User: The target is an XkdX family protein from Clostridium: MTTMQTLLGNILRNRINAELKKETKDFTTIQETIDIFLAGDKITTEQYAEFTNLIAPTNAESTAS
The starting design is an antibody Fv: VH: QVQLVQSGAEVKKPGSSVKVSCKASGGTLKYHAISWVRQAPGQGLEWMGWIHLYRGRINYAQKFQGRVIITADESSNTAYMELNSLKSEDTAVYYCAKGIGFPLYRGSGKLLIIIDIWGQGTMVTVSS VL: DIVLTQTPLSLPVSLGDQASISCRSSQSLLYSNGNNYLHWYLQKPGQSPKLLIYKASNRFSGVPDRFSGSGSGTDFTLKISRVEAEDLGVYFCSQSDESGVWTFGAGTKLELK

Structure prediction before any mutation:
């Protein structure tokens, strides 16, 4: 993992955690950034998997809406 | 970069069991589906099942349901596959593999998994 | 279960040839998000499989641009524009569905004439 991947990963995790604290969550822009960063090798596949799983809703949440 | 290192080759008698380990280094297994796939000599690939620790899910191929037990331990970063009631037809190389999850539908929580990294394989020979 | 049928099962070539491998799915692999969830792997002799192409047409990191994937729905093709010695081995197509069931094609052996 490069220094850039570590830095960008920490920034993304902080953005995800901040969004998770909101009453109404919107991960649209965060997911687009994660996808772009993976495509450019700015984050690793391991970081991508962590972030995608943190922001993906559960089946219970999907059903309840 | 993640690497998957599997336990060594095993020779087993029919009716016994085997447990293969798959240790990850350079990353965590927690957020990945860890799949087990086997390949008999000269044959194709056969999926056995997967485990996803973060999502708390295990899925077994119907052919192996009742004979295979897939587990993982987050603290040791190791996945395991146990195959019981071995037969000569179970002679194969057994692979663990790590997948990347891609969102199927925005906001649905459904991921389709693409295997990106394979372990080196573990030869299991079942002979009388 | 979704069945993947590869043709040919054996493909003899000379170095420098173009090679083309087909994978046909028993059900559509095109999802409503516009993606085809069909993937290609190469297993070189004595090695574990390695990912080449994901989601029908995307080259994985480090895969040479002589490899290309195409197709949609039920019919998919992997092409090698100029076969090199390091490309020899068995090619598998693969998919996983929403139920988490994985299937693989039977494989296509790319070998020298």
């Amino acid at each position: 993992m490069t220094t850039m991947q570590t830095l960008l990963g920490n920034i993304l995790r902080n953005r995800i955690n901040a969004e998770l604290k909101k009453e109404t969550k919107d991960f649209t822009t965060i997911q687009e950034t994660i996808d772009i960063f993976l495509a450019g090798d700015k984050i690793t596949t391991e970081q991508y998997a962590e972030f995608t799983n943190l922001i993906a809703p559960t089946n219970a949440e999907s059903t309840a809406s | 970069q993640v690497q998957l290192v599997q336990s060594g080759a095993e020779v087993k008698k029919p009716g016994s069991s085997v447990k293969v380990s798959c240790k990850a280094s350079g990353g965590t297994l927690k957020y990945h589906a860890i799949s087990w796939v086997r390949q008999a000599p000269g044959q194709g690939l056969e999926w056995m099942g997967w485990i996803h620790l973060y999502r708390g899910r295990i899925n077994y191929a119907q052919k192996f349901q009742g004979r295979v037990i897939i587990t993982a331990d987050e603290s040791s970063n190791t996945a395991y596959m146990e195959l019981n009631s071995l037969k000569s037809e179970d002679t194969a190389v057994y692979y663990c593999a790590k997948g990347i999850g891609f969102p199927l539908y925005r906001g649905s929580g459904k991921l389709l998994i693409i295997i990106d990294i394979w372990g080196q394989g573990t030869m299991v020979t079942v002979s009388s | 279960d979704i069945v993947l049928t590869q043709t040919p099962l054996s493909l003899p070539v000379s170095l420098g040839d173009q090679a083309s491998i087909s994978c046909r799915s028993s059900q559509s692999l095109l999802y409503s998000n516009g993606n085809n969830y069909l993937h290609w792997y190469l297993q070189k002799p004595g090695q574990s499989p390695k990912l080449l192409i994901y989601k029908a047409s995307n080259r994985f990191s480090g895969v040479p641009d002589r490899f290309s994937g195409s197709g949609s729905g039920t019919d998919f093709t992997l092409k090698i524009s100029r076969v090199e010695a390091e490309d020899l081995g068995v090619y598998f197509c693969s998919q996983s569905d929403e139920s988490g069931v994985w299937t693989f094609g039977a494989g296509t052996k790319l070998e020298l004439k």
How does it sit on the target?

Reply: Every structure and binding outcome here is computed rather than measured. Numbering is sequential along each chain, not by an antibody scheme.

The heavy chain covers a mostly helical surface. In CDR-H3, heavy I100, F102, P103 and L111 lie across target Q31, L38, T45, Y48 and T52. Heavy R106 reaches target T28, and heavy K98 forms a salt bridge with target E46, which heavy V2 also touches. In CDR-H1, heavy Y31 and H32 rest on target A49. Heavy Y31 also meets target N53, as do heavy Y54 and R55 from CDR-H2.

User: Does heavy Y31L+R106Q+G109Y leave binding unchanged?

Reply: No, predicted binding goes up sharply. Heavy L31 gives up the tyrosine's packing against target A49, E50 and N53 but keeps the backbone hydrogen bond to N53. Heavy Q106 touches target F27 as well as T28, and heavy Y109 reaches target A60, where glycine only grazes A56 and P57.

Elsewhere, target E46 gains hydrogen bonds from heavy T28 and H32 while losing its salt bridge, and the contacts of heavy H32 with target A49 and heavy L111 with target T52 disappear. No single replacement can take the credit. This candidate becomes the template, the design on which further replacements are made.

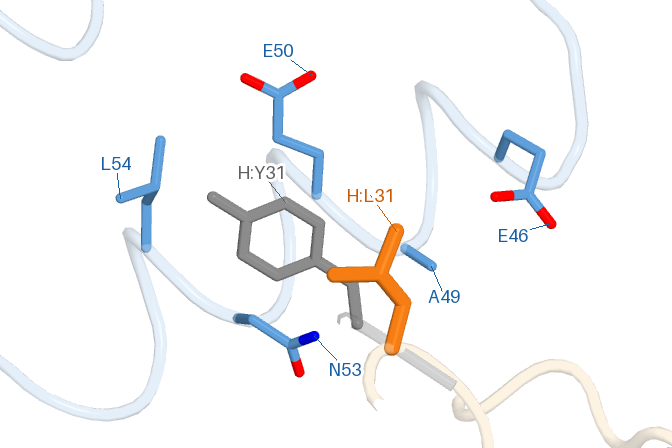
Heavy Y31L beside target E46, A49, E50, N53 and L54, with the old side chain gray, the new one orange and target residues blue. The close-ups each come from a single predicted structure, whose polar contacts are dashed; a bond that most other predictions lack is treated as absent in the text.

User: Rate light W102L as a modification.

Reply: Beneficial, most likely, as predicted binding improves. Neither tryptophan nor leucine at this CDR-L3 position makes lasting contact with the target, and heavy P103 loses its contact with target Q31, so the contacts do not explain the gain. The replacement joins the template.

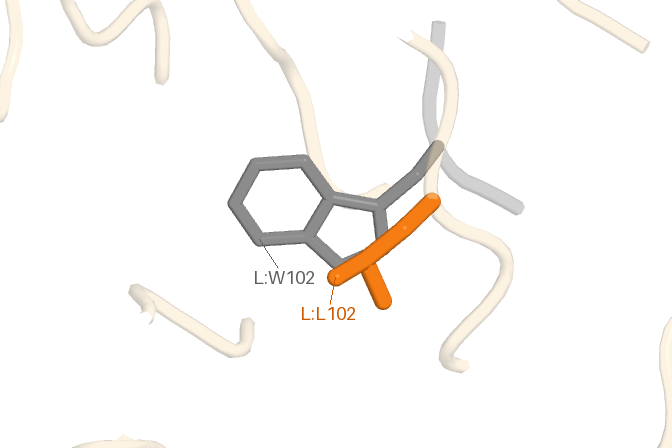
Light W102L, with no target residue near enough to draw.

User: How would heavy T28H+Q106N change engagement with the target?

Reply: It weakens predicted engagement. Heavy H28 keeps the hydrogen bond to target E46, which runs through the backbone. Heavy N106 still touches target F27 and hydrogen bonds to target T28, but loses the contact with target Q31 that glutamine makes in the template. Heavy P103 gains target Y48. Asparagine is one carbon shorter and may lack the reach, though the histidine could also be responsible. The template stays.

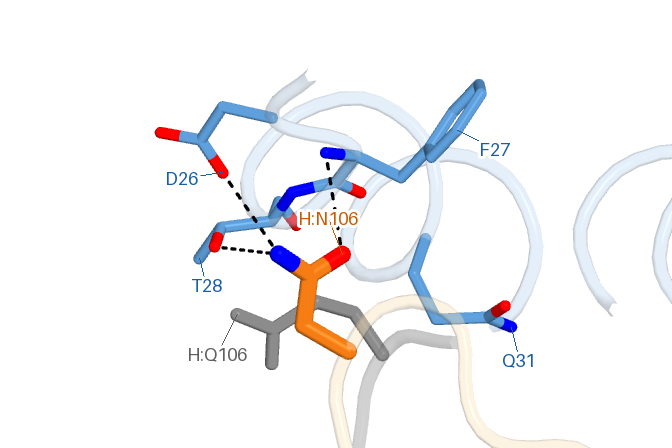
Heavy Q106N beside target D26, F27, T28 and Q31.

User: I'm thinking about heavy I100V + light N33G. Worth it?

Reply: Probably, yes. A gain in binding is predicted. Heavy I100 lies against target T45 and Y48, while the smaller valine keeps only T45. Light position 33, in CDR-L1, has no stable target contact before or after. Less bulk may help the loops settle, but no new contact accounts for the gain, and either replacement could drive it. Both enter the template.

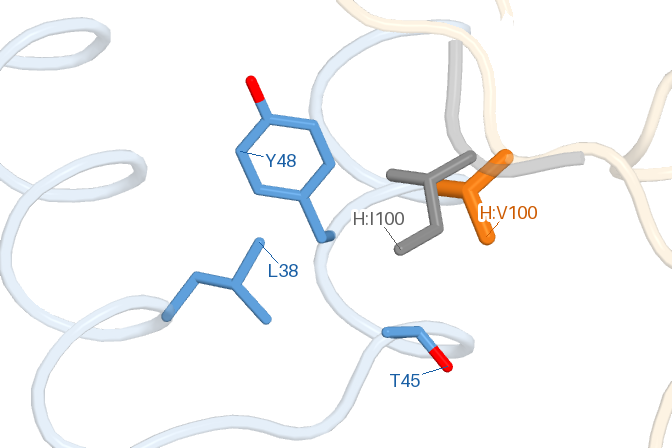
Heavy I100V beside target L38, T45 and Y48.

User: Does heavy F102L+P103I+S108G leave binding unchanged?

Reply: No, predicted binding drops steeply. In the template, heavy F102 presses against target L38 and Y48, heavy P103 meets target Y48 and T52, and heavy S108 skims target A56. The candidate cannot be placed reliably, so its contacts are unknown. Removing a proline and adding a glycine may loosen CDR-H3 just as it loses an aromatic ring. None of these is kept.

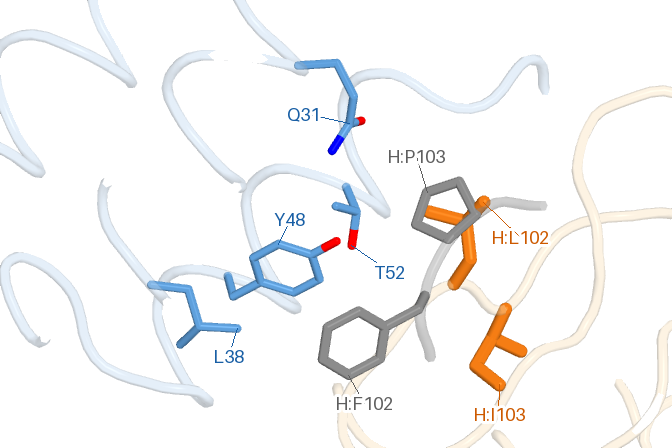
Heavy F102L+P103I laid onto the template's pose, beside target Q31, L38, Y48 and T52.

User: Rate heavy Y54F + heavy Y109L + light Y54F.

Reply: Very harmful, according to the prediction. Heavy Y54 rests on target N53 in the template, while heavy Y109 only brushes target P57 and E61, and light Y54, a framework residue, brushes target L38 and A39. Each replacement removes a hydroxyl, and leucine also drops the ring. With no trustworthy pose for the candidate, it is unclear which loss matters. The template is unchanged.

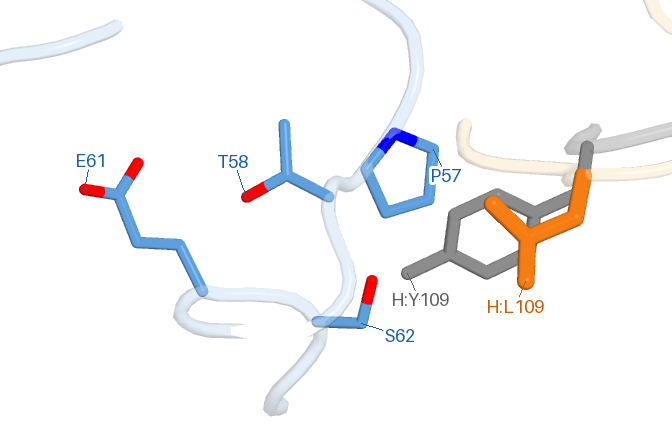
Heavy Y109L beside target P57, T58, E61 and S62.

User: How would heavy K98H+G101I change engagement?

Reply: It greatly weakens modelled engagement. In the current template, heavy K98 has its salt bridge to target E46 again and hydrogen bonds to target T45. Heavy G101 lies just within reach of target Y48 and T52. The candidate's placement is uncertain, but a shorter, mostly neutral histidine probably pairs poorly with glutamate, and isoleucine may crowd the loop. Neither is adopted.

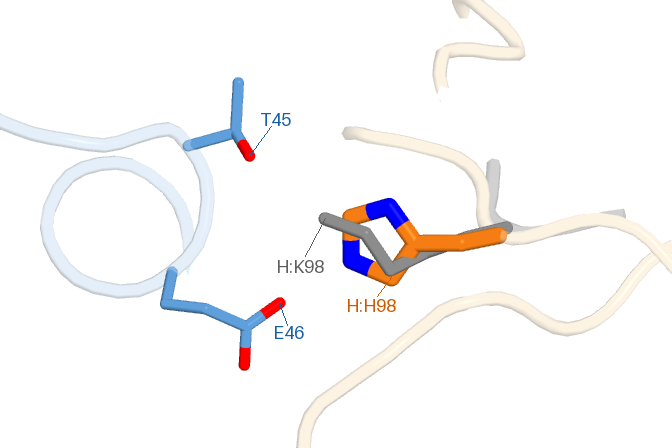
Heavy K98H laid onto the template's pose, beside target T45 and E46.

User: Is heavy S108Y worth making?

Reply: Probably not; binding is predicted to fall a long way. Like serine, tyrosine only grazes target A56. Around it, heavy R55 gains target A56 and T58 and heavy V100 gains target Y48, while heavy L31 loses a contact it now has with target E50 and heavy Q106 loses target Q31. The bulky ring may disturb the loop, but these mixed changes do not explain so large a drop. Serine stays.

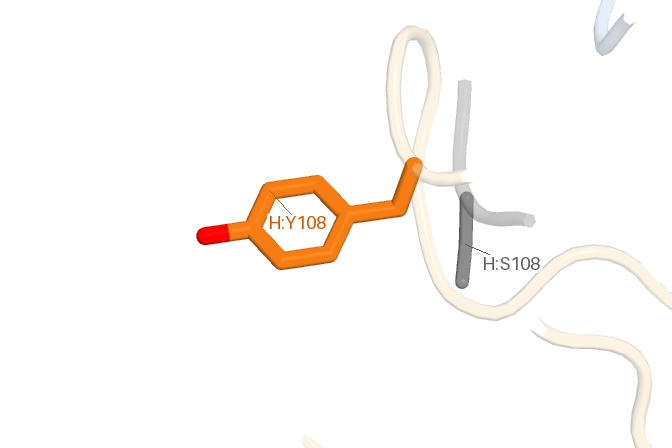
Heavy S108Y, with no target residue near enough to draw.

User: Does heavy T28I + light Y54F leave binding unchanged?

Reply: No, computed binding goes down. Heavy I28 preserves the backbone hydrogen bond to target E46, and light F54 loses the tyrosine's faint contact with target L38 and A39. Both replacements remove a hydroxyl, so polarity may be useful at either site, though the contacts offer little explanation. The template stands.

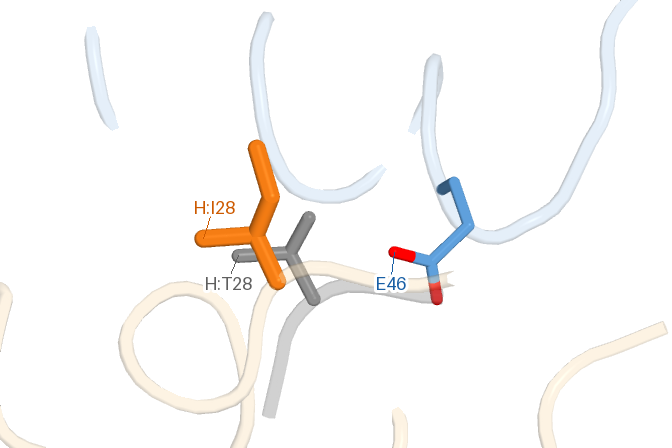
Heavy T28I beside target E46.

User: Rate heavy H32L for its effect on binding.

Reply: Harmful, most likely, with a large predicted loss. Heavy H32 both lies against target E46 and hydrogen bonds to it. Leucine's side chain cannot make that bond, and the candidate has no dependable pose. Since this is the only replacement, it suggests that the position needs a polar partner for the carboxylate. Histidine stays.

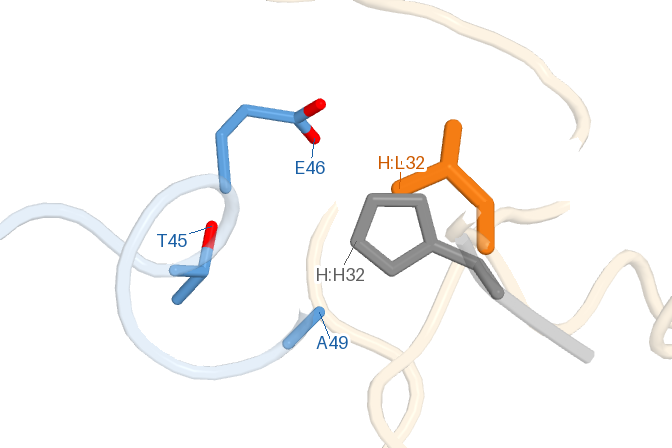
Heavy H32L laid onto the template's pose, beside target T45, E46 and A49.

User: How would heavy F102L alone change engagement?

Reply: It is expected to weaken engagement severely. Phenylalanine spans target L38 and Y48, whereas leucine reaches only Y48. A new contact between light F60 and target T45 does not compensate. Being hydrophobic seems insufficient here, and the patch probably needs the breadth of the ring. The template keeps phenylalanine.

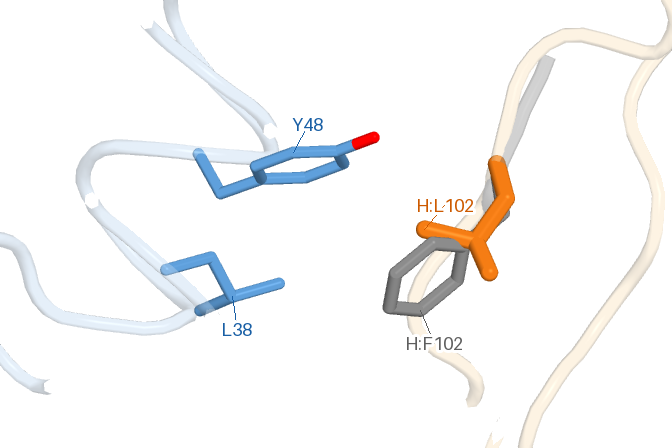
Heavy F102L beside target L38 and Y48.

User: I'm considering heavy K98Q+Y109V. Worth it?

Reply: Probably not; a steep fall in binding is predicted. Heavy Q98 hardly meets target E46, losing both the salt bridge and the hydrogen bond to target T45. Heavy V109 loses the tyrosine's marginal contact with target P57 and E61, and the pose shifts. The missing positive charge is a plausible cause, though it is not isolated. Neither replacement carries forward.

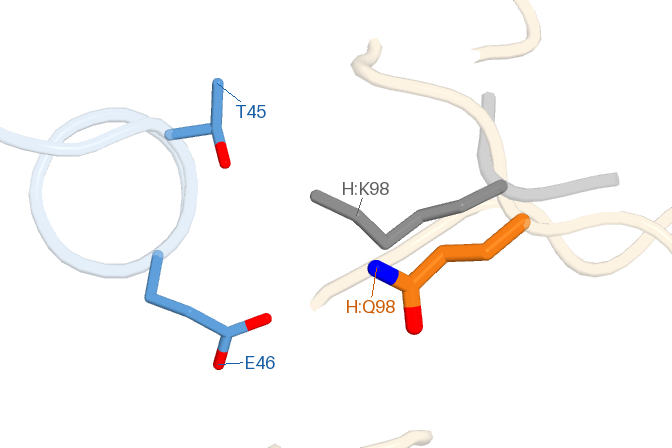
Heavy K98Q beside target T45 and E46.

User: Does heavy P103G leave binding unchanged?

Reply: No, predicted binding is far lower. Proline sits against target Y48 and T52. With glycine, the antibody adopts a different pose in which this residue merely skims target T28 and Q31. Proline probably supplies both a packing surface and a rigid backbone, and glycine offers neither. Proline stays.

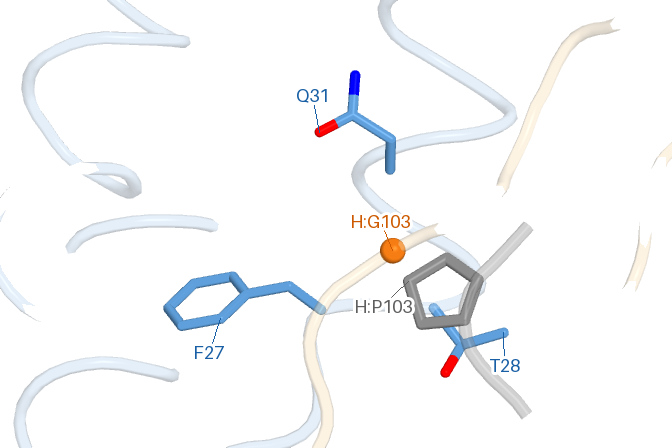
Heavy P103G with the old binder laid onto the new pose, beside target F27, T28 and Q31.

User: Rate heavy R55N as a modification.

Reply: Strongly harmful, by the prediction. Heavy R55 hydrogen bonds to target N53 and to the backbone of target T52. Asparagine can also donate hydrogen bonds, but it is uncharged and probably too short to bridge that gap. No reliable pose is available to check this. The template keeps arginine.

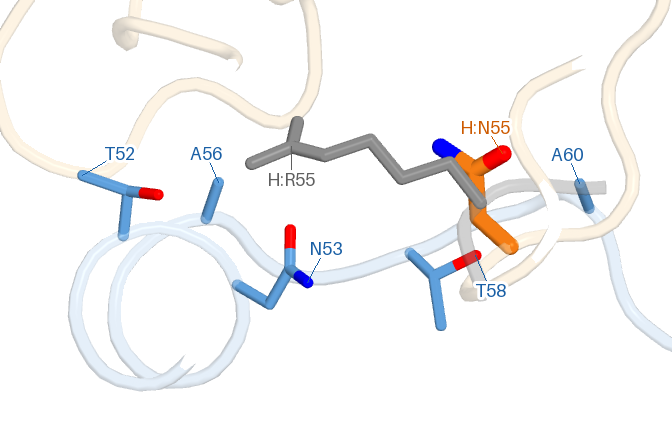
Heavy R55N beside target T52, N53, A56, T58 and A60.

User: How would heavy G27S+K98S+S108E change engagement?

Reply: It weakens predicted engagement drastically. In the template, heavy G27 and S108 only brush target E46 and A56 respectively, while heavy K98 bonds to target T45 and E46. The new contacts are too uncertain to describe. Serine lacks lysine's length and charge, which fits the other losses at heavy position 98, but the accompanying replacements may hurt too. The template stays.

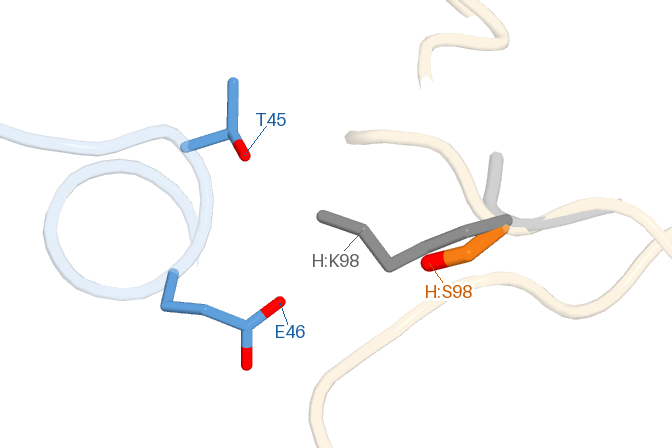
Heavy K98S laid onto the template's pose, beside target T45 and E46.

User: What about heavy Y54L+G101K+Y109R? Worth it?

Reply: Probably not; binding is predicted to fall sharply. The candidate removes the heavy Y54 ring from target N53 and the heavy Y109 ring from near target P57 and E61. It also puts a long, charged lysine where heavy G101 skirts target Y48 and T52. Lost packing or crowding could be responsible, but no convincing pose emerges to distinguish them. None is kept.

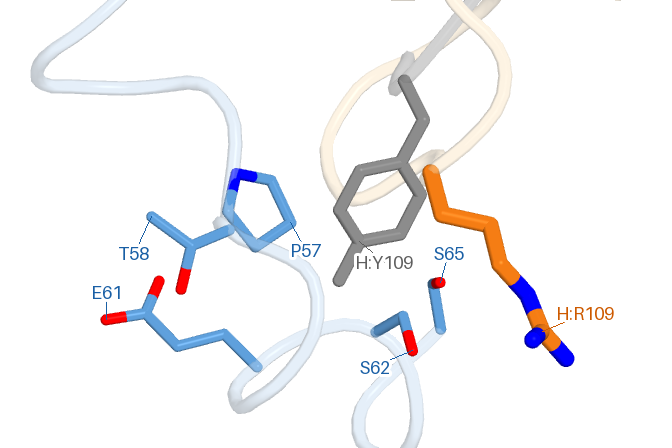
Heavy Y109R beside target P57, T58, E61, S62 and S65.

User: Which design comes out best?

Reply: The template carrying heavy Y31L+I100V+R106Q+G109Y and light N33G+W102L. It is predicted to bind far better than the starting design, and its interface is modelled with confidence.

Its sequence is: VH: QVQLVQSGAEVKKPGSSVKVSCKASGGTLKLHAISWVRQAPGQGLEWMGWIHLYRGRINYAQKFQGRVIITADESSNTAYMELNSLKSEDTAVYYCAKGVGFPLYQGSYKLLIIIDIWGQGTMVTVSS VL: DIVLTQTPLSLPVSLGDQASISCRSSQSLLYSGGNNYLHWYLQKPGQSPKLLIYKASNRFSGVPDRFSGSGSGTDFTLKISRVEAEDLGVYFCSQSDESGVLTFGAGTKLELK

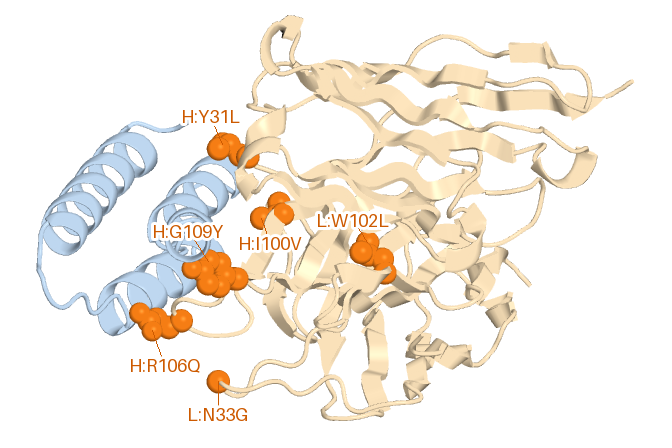
The whole final complex, with the target pale blue, the binder pale orange and side chains that differ from the start as orange spheres.

User: What does this target want from a binder?

Reply: The predictions favor a hydrophobic center flanked by polar anchors. The center is an aromatic ring at heavy 102, spanning target L38 and Y48, and a proline at heavy 103 against target Y48 and T52. Target E46 is best served by a hydrogen-bonding histidine at heavy 32 and probably a positive lysine at heavy 98, although that lysine is never replaced alone. Target T52 and N53 favor a long donor, arginine, at heavy 55.

Leucine is preferred to tryptophan at light 102, despite making no lasting target contact. Support for heavy T28, L31, Y54, V100, G101, Q106 and Y109, and for light G33 and Y54, is less direct, since it comes only from combined replacements.

The predictions argue against shortening the anchors or removing their polarity, trading the central ring for leucine, swapping the proline for glycine, or placing a bulky tyrosine at heavy 108.